# Nanobody changes at the interface with a Bacteroidales AAA family ATPase

Target, an AAA family ATPase from Bacteroidales (possibly a single domain): MGFYTKVEYHTNEGRIDLVLQTDQYIYIMEFKLNGTAEEALQQIKEKHYALPFEADSRKLLRIGINFSSKTRNIEKWLAED

Starting nanobody, numbered sequentially rather than by an antibody scheme: QVQLQESGGGLVQAGGSLRVSCAASGRTVSELIVAWFRQAPGKEREFLAAMMPDGLTLYGDSVRGRFTISRDYAKNSVDLQLDGLRPEDTAVYYCAANVIPRRGSGERPVIYWGQGTQVTVSS

All structures and binding effects reported here were inferred by computation, not observed in experiments.

## CDR2 and the residues around target Trp77

Design 1 introduced M52H/D54Y/I111T into the starting nanobody, the first template. Binder Met52 had packed against target Tyr27 and Ile63, Asp54 had hydrogen-bonded to target Thr22 and Tyr27, and Ile111 had rested on target Lys76, Trp77 and Leu78. The variant was predicted to bind less avidly than the template, which was retained. No reliable pose emerged. Replacing two nonpolar side chains with polar ones and a small hydrogen-bond acceptor with a bulky ring could each have contributed.

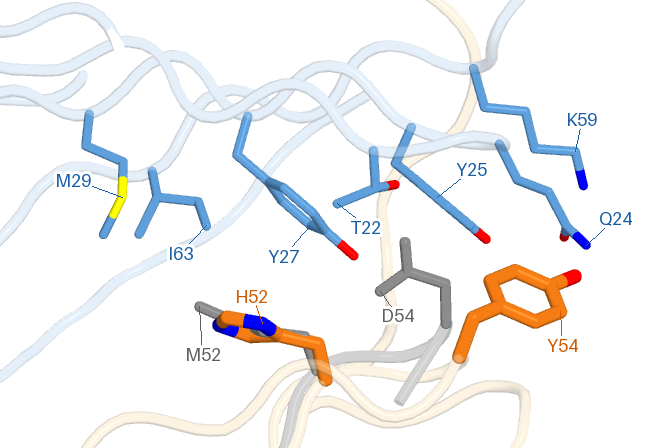
D54Y and M52H laid onto the earlier pose near target Thr22, Tyr25, Tyr27 and Ile63, with old side chains in gray, new ones in orange and target residues in blue. Each close-up shows one of several predicted models, with close polar atoms joined by dashes; the text follows the consensus of the predictions, so the two can differ.

Design 2 carried V34T/T57A/N98Q. Binder Val34 and Thr57 had made no steady target contact, whereas Asn98 in CDR3 had packed on target Trp77, Leu78 and Ala79 and hydrogen-bonded to the Ala79 backbone. The modelled complex appeared far more stable than the template's, and this design became the new template. Gln98 kept the backbone bond and added a hydrogen bond to target Trp77, while Thr34 and Ala57 made no steady contact. The longer reach of glutamine was a plausible cause, although it was not tested alone.

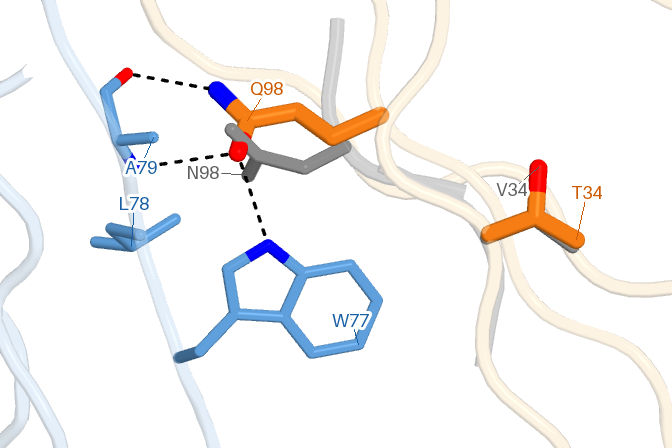
N98Q and V34T, shown with target Trp77, Leu78 and Ala79.

Design 3 made the single change P101T in CDR3, where binder Pro101 had only grazed target Ala79 and Asp81. The predicted interaction was undermined, and the change was dropped. Thr101 formed a backbone-to-backbone hydrogen bond with target Asp81, and several neighbors gained contacts, although binder Asp54 lost its packing on target Thr22. Proline restricts backbone rotation, so its effect on loop shape may have been worth more than the added bond.

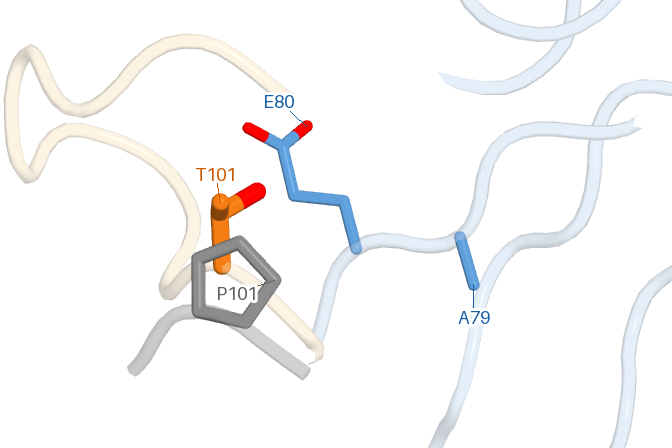
P101T beside target Ala79 and Glu80.

Design 4 tested I33L in CDR1, where binder Ile33 had packed on target Trp77. Against the template, the change was predicted to yield a poorer binder, and it was not kept. Leu33 still reached target Trp77, but binder Phe37 and Ala96 no longer did, and Pro53 lost contact with target Tyr27. Moving the side-chain branch by one carbon apparently disturbed the fit around the indole ring.

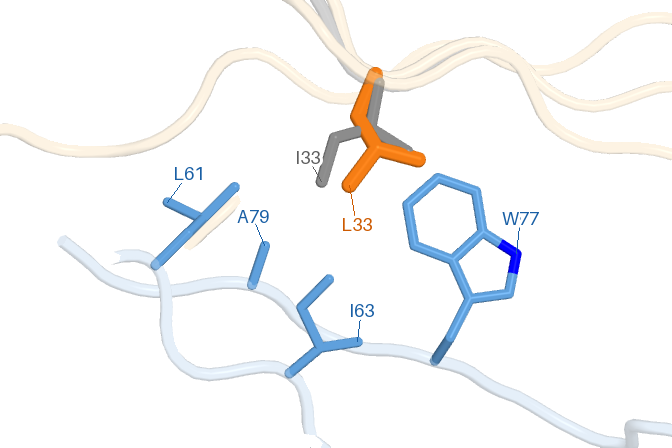
I33L among target Leu61, Ile63, Trp77 and Ala79.

Design 5 combined A96T/P101A/R102S in CDR3. Binder Ala96 had packed on target Trp77, Pro101 had lightly touched target Ala79 and Asp81, and Arg102 had brushed Asp81. The variant was expected to bind less avidly, so the template stood. Ala101 made the same backbone bond as Thr101 had, and Ser102 remained marginal. Thr96 made no steady contact, binder Phe37 left target Trp77, and Gln98 hydrogen-bonded to that residue's backbone in place of its earlier bond. Either this rearrangement or the missing proline could have been responsible.

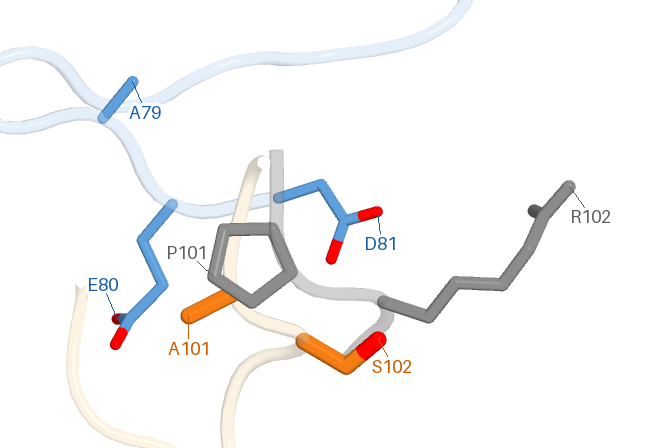
P101A and R102S near target Ala79, Glu80 and Asp81.

Design 6 carried P53T/A96T/I111L. Binder Pro53 in CDR2 had packed on target Tyr25, Tyr27 and Leu61, while Ala96 and Ile111 had both touched target Trp77, the latter also reaching Leu78. The computed complex appeared far less stable than the template's, and the changes were discarded. The nanobody had no dependable pose, perhaps because the tyrosine and tryptophan patches had been disturbed at once.

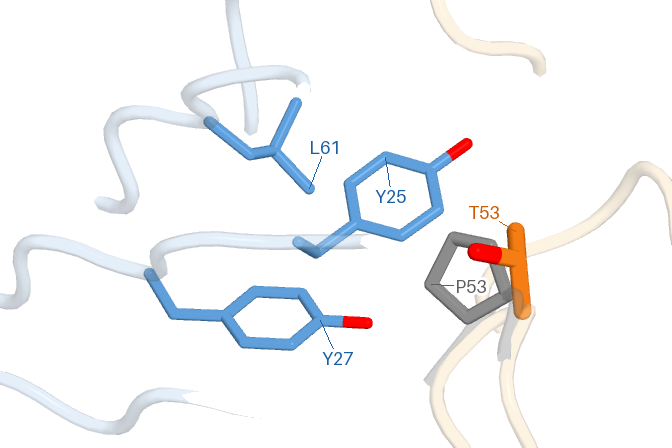
P53T with target Tyr25, Tyr27 and Leu61.

## CDR3 and CDR2 along the target strands

Design 7 introduced V99L/R103A/G106R in CDR3. Binder Val99 and Gly106 had lacked steady target contacts, and Arg103 had only skimmed target Asp81. The predicted interaction was preserved at about the level of the template, which remained in use. Ala103 made a backbone hydrogen bond to target Asp81, and the other two positions stayed clear of the target. These side chains probably contributed little to the interface.

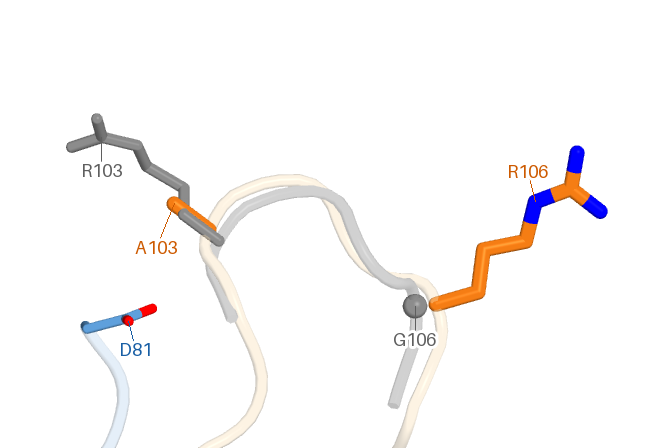
R103A and G106R, shown with target Asp81.

Design 8 made the single change P109D in CDR3, where binder Pro109 had packed on target Leu78. Against the template, this was predicted to give a better binder, and it became the new template. Asp109 kept the contact, binder Gln98 regained its packing on target Leu78, and Asp54 reached target Gln24. A small adjustment of the loop may have helped, but the contacts did not explain why aspartate suited a site near target Glu80.

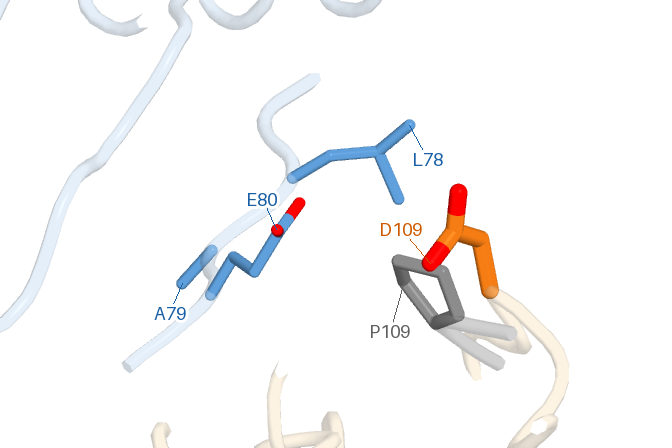
P109D beside target Leu78, Ala79 and Glu80.

Design 9 combined P53Y/Y59R/R102S. Binder Pro53 had lain against target Tyr25, Tyr27 and Leu61, Tyr59 had packed on target Gly2, and Arg102 had made slight contact with target Asp81. The variant was predicted to bind far less avidly and was set aside. Its pose could not be established. A tyrosine may have been unable to reproduce proline's compact fit against the target rings, though the other changes could have shared the blame.

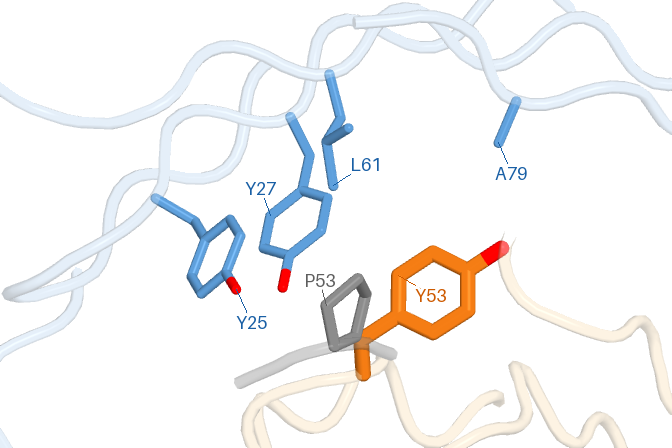
P53Y near target Tyr25, Tyr27, Leu61 and Ala79.

Design 10 carried A35W/P53V. Binder Ala35 in CDR1 had packed on target Trp77, and Pro53 on the same two target tyrosines and Leu61. The modelled complex appeared far less stable, leaving the template in place. Again no credible pose was found. A tryptophan at position 35 would probably crowd target Trp77, and valine, although small and nonpolar, lacks proline's backbone constraint. The two effects were not separated.

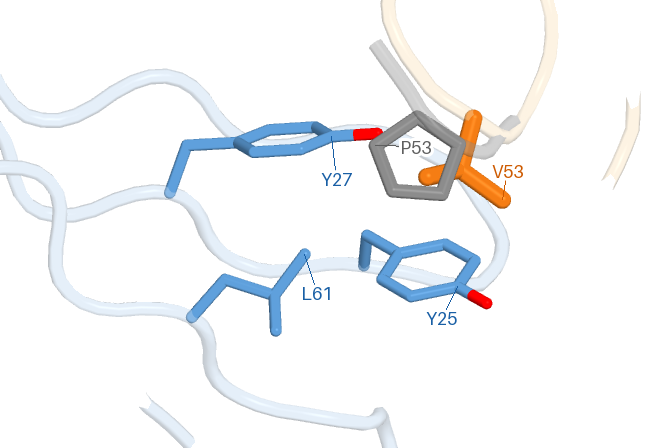
P53V against target Tyr25, Tyr27 and Leu61.

Design 11 introduced I100E/R102H in CDR3. Binder Ile100 had packed on target Leu61 and Asp81, while Arg102 had barely reached Asp81. With both changes made, the predicted interaction was strengthened, and this design became the template. Glu100 hydrogen-bonded to target Tyr25 while still packing on Leu61, and His102 packed on target Lys59, Leu61 and Asp81. Between them, binder Pro101 settled against target Leu61 and Asp81. The new bond and closer loop packing presumably outweighed a few lost contacts and the approach of binder Arg103 to the like-charged target Lys59, but neither change was tested alone.

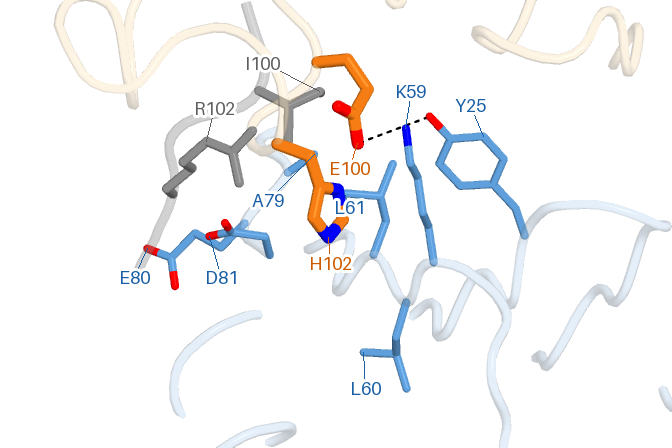
I100E and R102H with target Tyr25, Lys59, Leu61 and Asp81 and their neighbors.

Design 12 combined A96I/D109G. Binder Ala96 had packed on target Trp77, and Asp109 had packed on target Leu78 close to the like-charged Glu80. Against the template, the pair was predicted to produce a far poorer binder and was rejected. Ile96 still touched target Trp77, but binder Gln98 and Ile111 lost their packing on it, and Gly109 scarcely reached target Leu78. The larger residue at position 96 may have displaced its neighbors, and any relief of charge repulsion did not compensate.

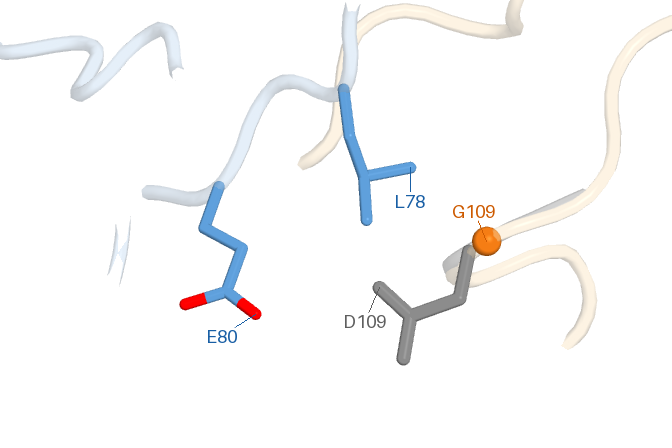
D109G near target Leu78 and Glu80.

## Contacts around target Leu61 and Tyr27

Design 13 tested P101L alone. In this template, binder Pro101 packed on target Leu61, Ala79, Glu80 and Asp81. The variant was expected to bind far less avidly, and proline was retained. No convincing pose was obtained. Since threonine had also fared poorly here, hydrophobic bulk seemed no substitute for the shape and rigidity of the proline ring.

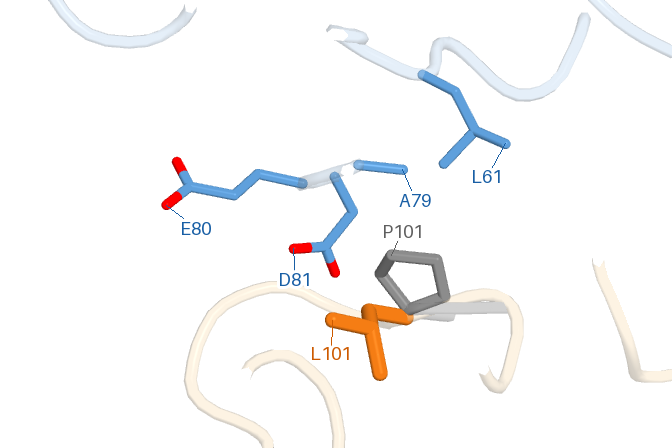
P101L laid onto the earlier pose among target Leu61, Ala79, Glu80 and Asp81.

Design 14 carried D54E/L58T in CDR2. Binder Asp54 had hydrogen-bonded to target Thr22 and Tyr27, and Leu58 had packed on target Leu20. The computed complex appeared far less stable than the template's, and neither change was kept. Glu54 preserved both hydrogen bonds, but Thr58 lost target Leu20, binder Pro53 left target Tyr25, and Leu56 left target Tyr27. The longer acid may have shifted the loop, or the shorter, polar threonine may have cost it a hydrophobic anchor.

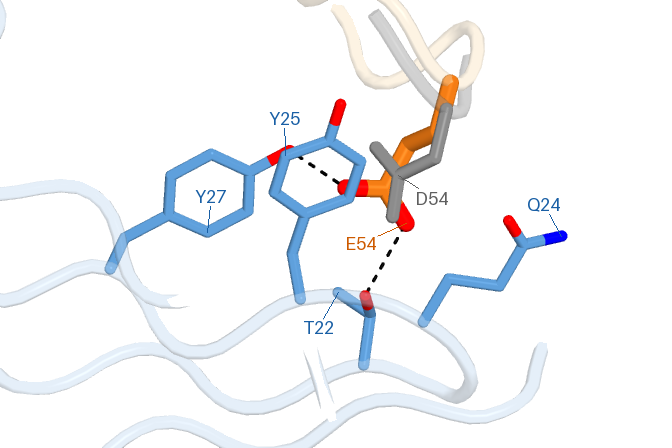
D54E with target Thr22, Gln24, Tyr25 and Tyr27.

Design 15 made the single change P101G, removing the binder ring that had rested on target Leu61 and Ala79 through Asp81. The predicted interaction was severely undermined, and the template was unchanged. The pose was again unresolved. Glycine offers neither packing surface nor backbone restraint, which supported the inference that this position needed proline itself.

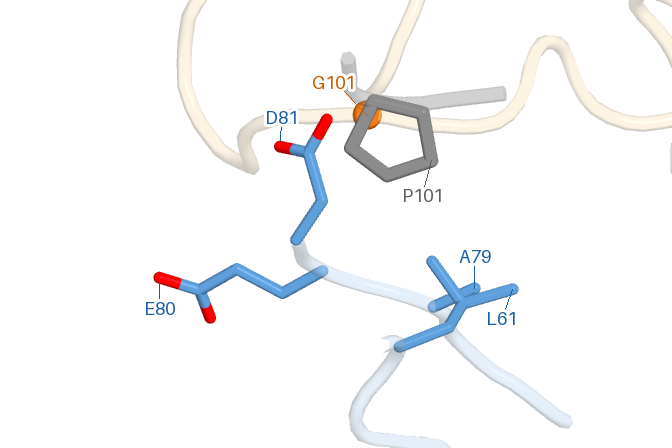
P101G beside target Leu61, Ala79, Glu80 and Asp81.

Design 16 combined M52F/E100L/R108Y. Binder Met52 had packed on target Tyr27, Glu100 had hydrogen-bonded to target Tyr25, and Arg108 had formed a salt bridge with target Asp81. Against the template, these changes were predicted to leave a far poorer binder and were not carried forward. Phe52 reached target Met29 and Ile63 as well as Tyr27, but Leu100 touched only target Leu61, and Tyr108 made no steady contact. The extra aromatic packing probably failed to offset the two lost polar links and the loss of binder Leu58's contact with target Leu20.

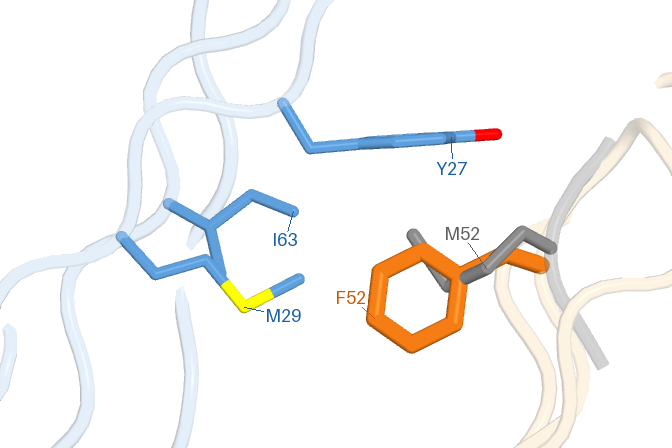
M52F among target Tyr27, Met29 and Ile63.

Design 17 introduced P53N/L58F/P101G. Binder Pro53 had packed on target Tyr25 and Tyr27, Leu58 on target Leu20, and Pro101 on target Leu61 and Ala79 through Asp81. The variant was predicted to bind far less avidly than the template and was discarded. It gave no trustworthy pose. Because P101G alone had done the same, little could be concluded about the other two changes.

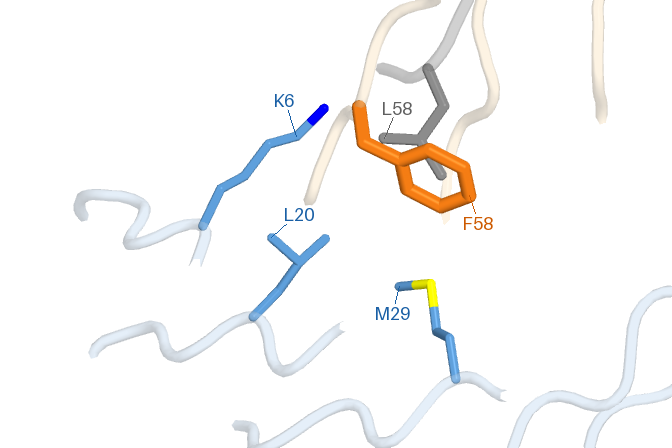
L58F near target Lys6, Leu20 and Met29.

## The resulting interface

Design 11 was the best overall, carrying V34T/T57A/N98Q/I100E/R102H/P109D relative to the start. It was predicted to bind far better than the starting nanobody, and its interface was modelled with confidence.

Its sequence: QVQLQESGGGLVQAGGSLRVSCAASGRTVSELITAWFRQAPGKEREFLAAMMPDGLALYGDSVRGRFTISRDYAKNSVDLQLDGLRPEDTAVYYCAAQVEPHRGSGERDVIYWGQGTQVTVSS

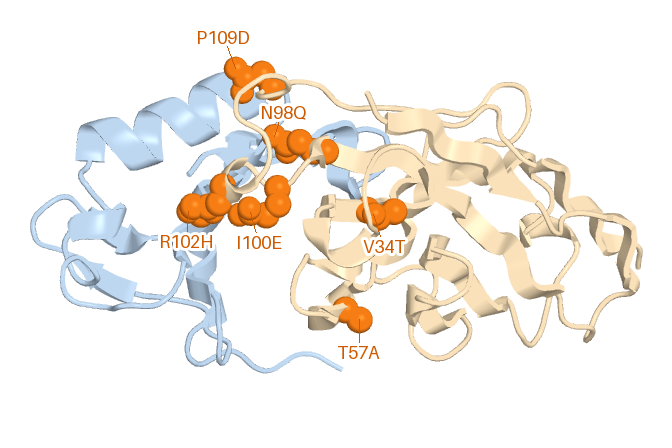
The whole final complex, with the target in pale blue, the binder in pale orange and side chains that differ from the start as orange spheres.

The predictions favored a closely fitted cradle for target Trp77, formed by binder Ile33, Ala35, Phe37, Ala96 and Ile111, with Gln98 hydrogen-bonding to the tryptophan and the target Ala79 backbone. Every design that enlarged either alanine fared worse, always alongside other changes, and even leucine at position 33 was disfavored. Nearby, binder framework residues Glu44 and Phe47 contacted target Lys70, Thr71, Asn73 and Ile74 but were never varied.

On target Leu20, Thr22, Tyr25 and Tyr27, the favored binder surface combined nonpolar Met52, Pro53, Leu56 and Leu58 with the short hydrogen-bonding Asp54. All four designs that replaced Pro53 lacked a reliable pose, although none changed it alone.

In CDR3, the predictions favored an acceptor such as Glu100 for target Tyr25, the rigid Pro101 and the His102 ring against target Leu61 and Asp81, and Asp109 beside target Leu78. Binder Arg108 supplied a salt bridge to target Asp81, while positions 99, 103 and 106 appeared tolerant. The changes the predictions most consistently argued against were replacing Pro101 or Pro53 and crowding target Trp77.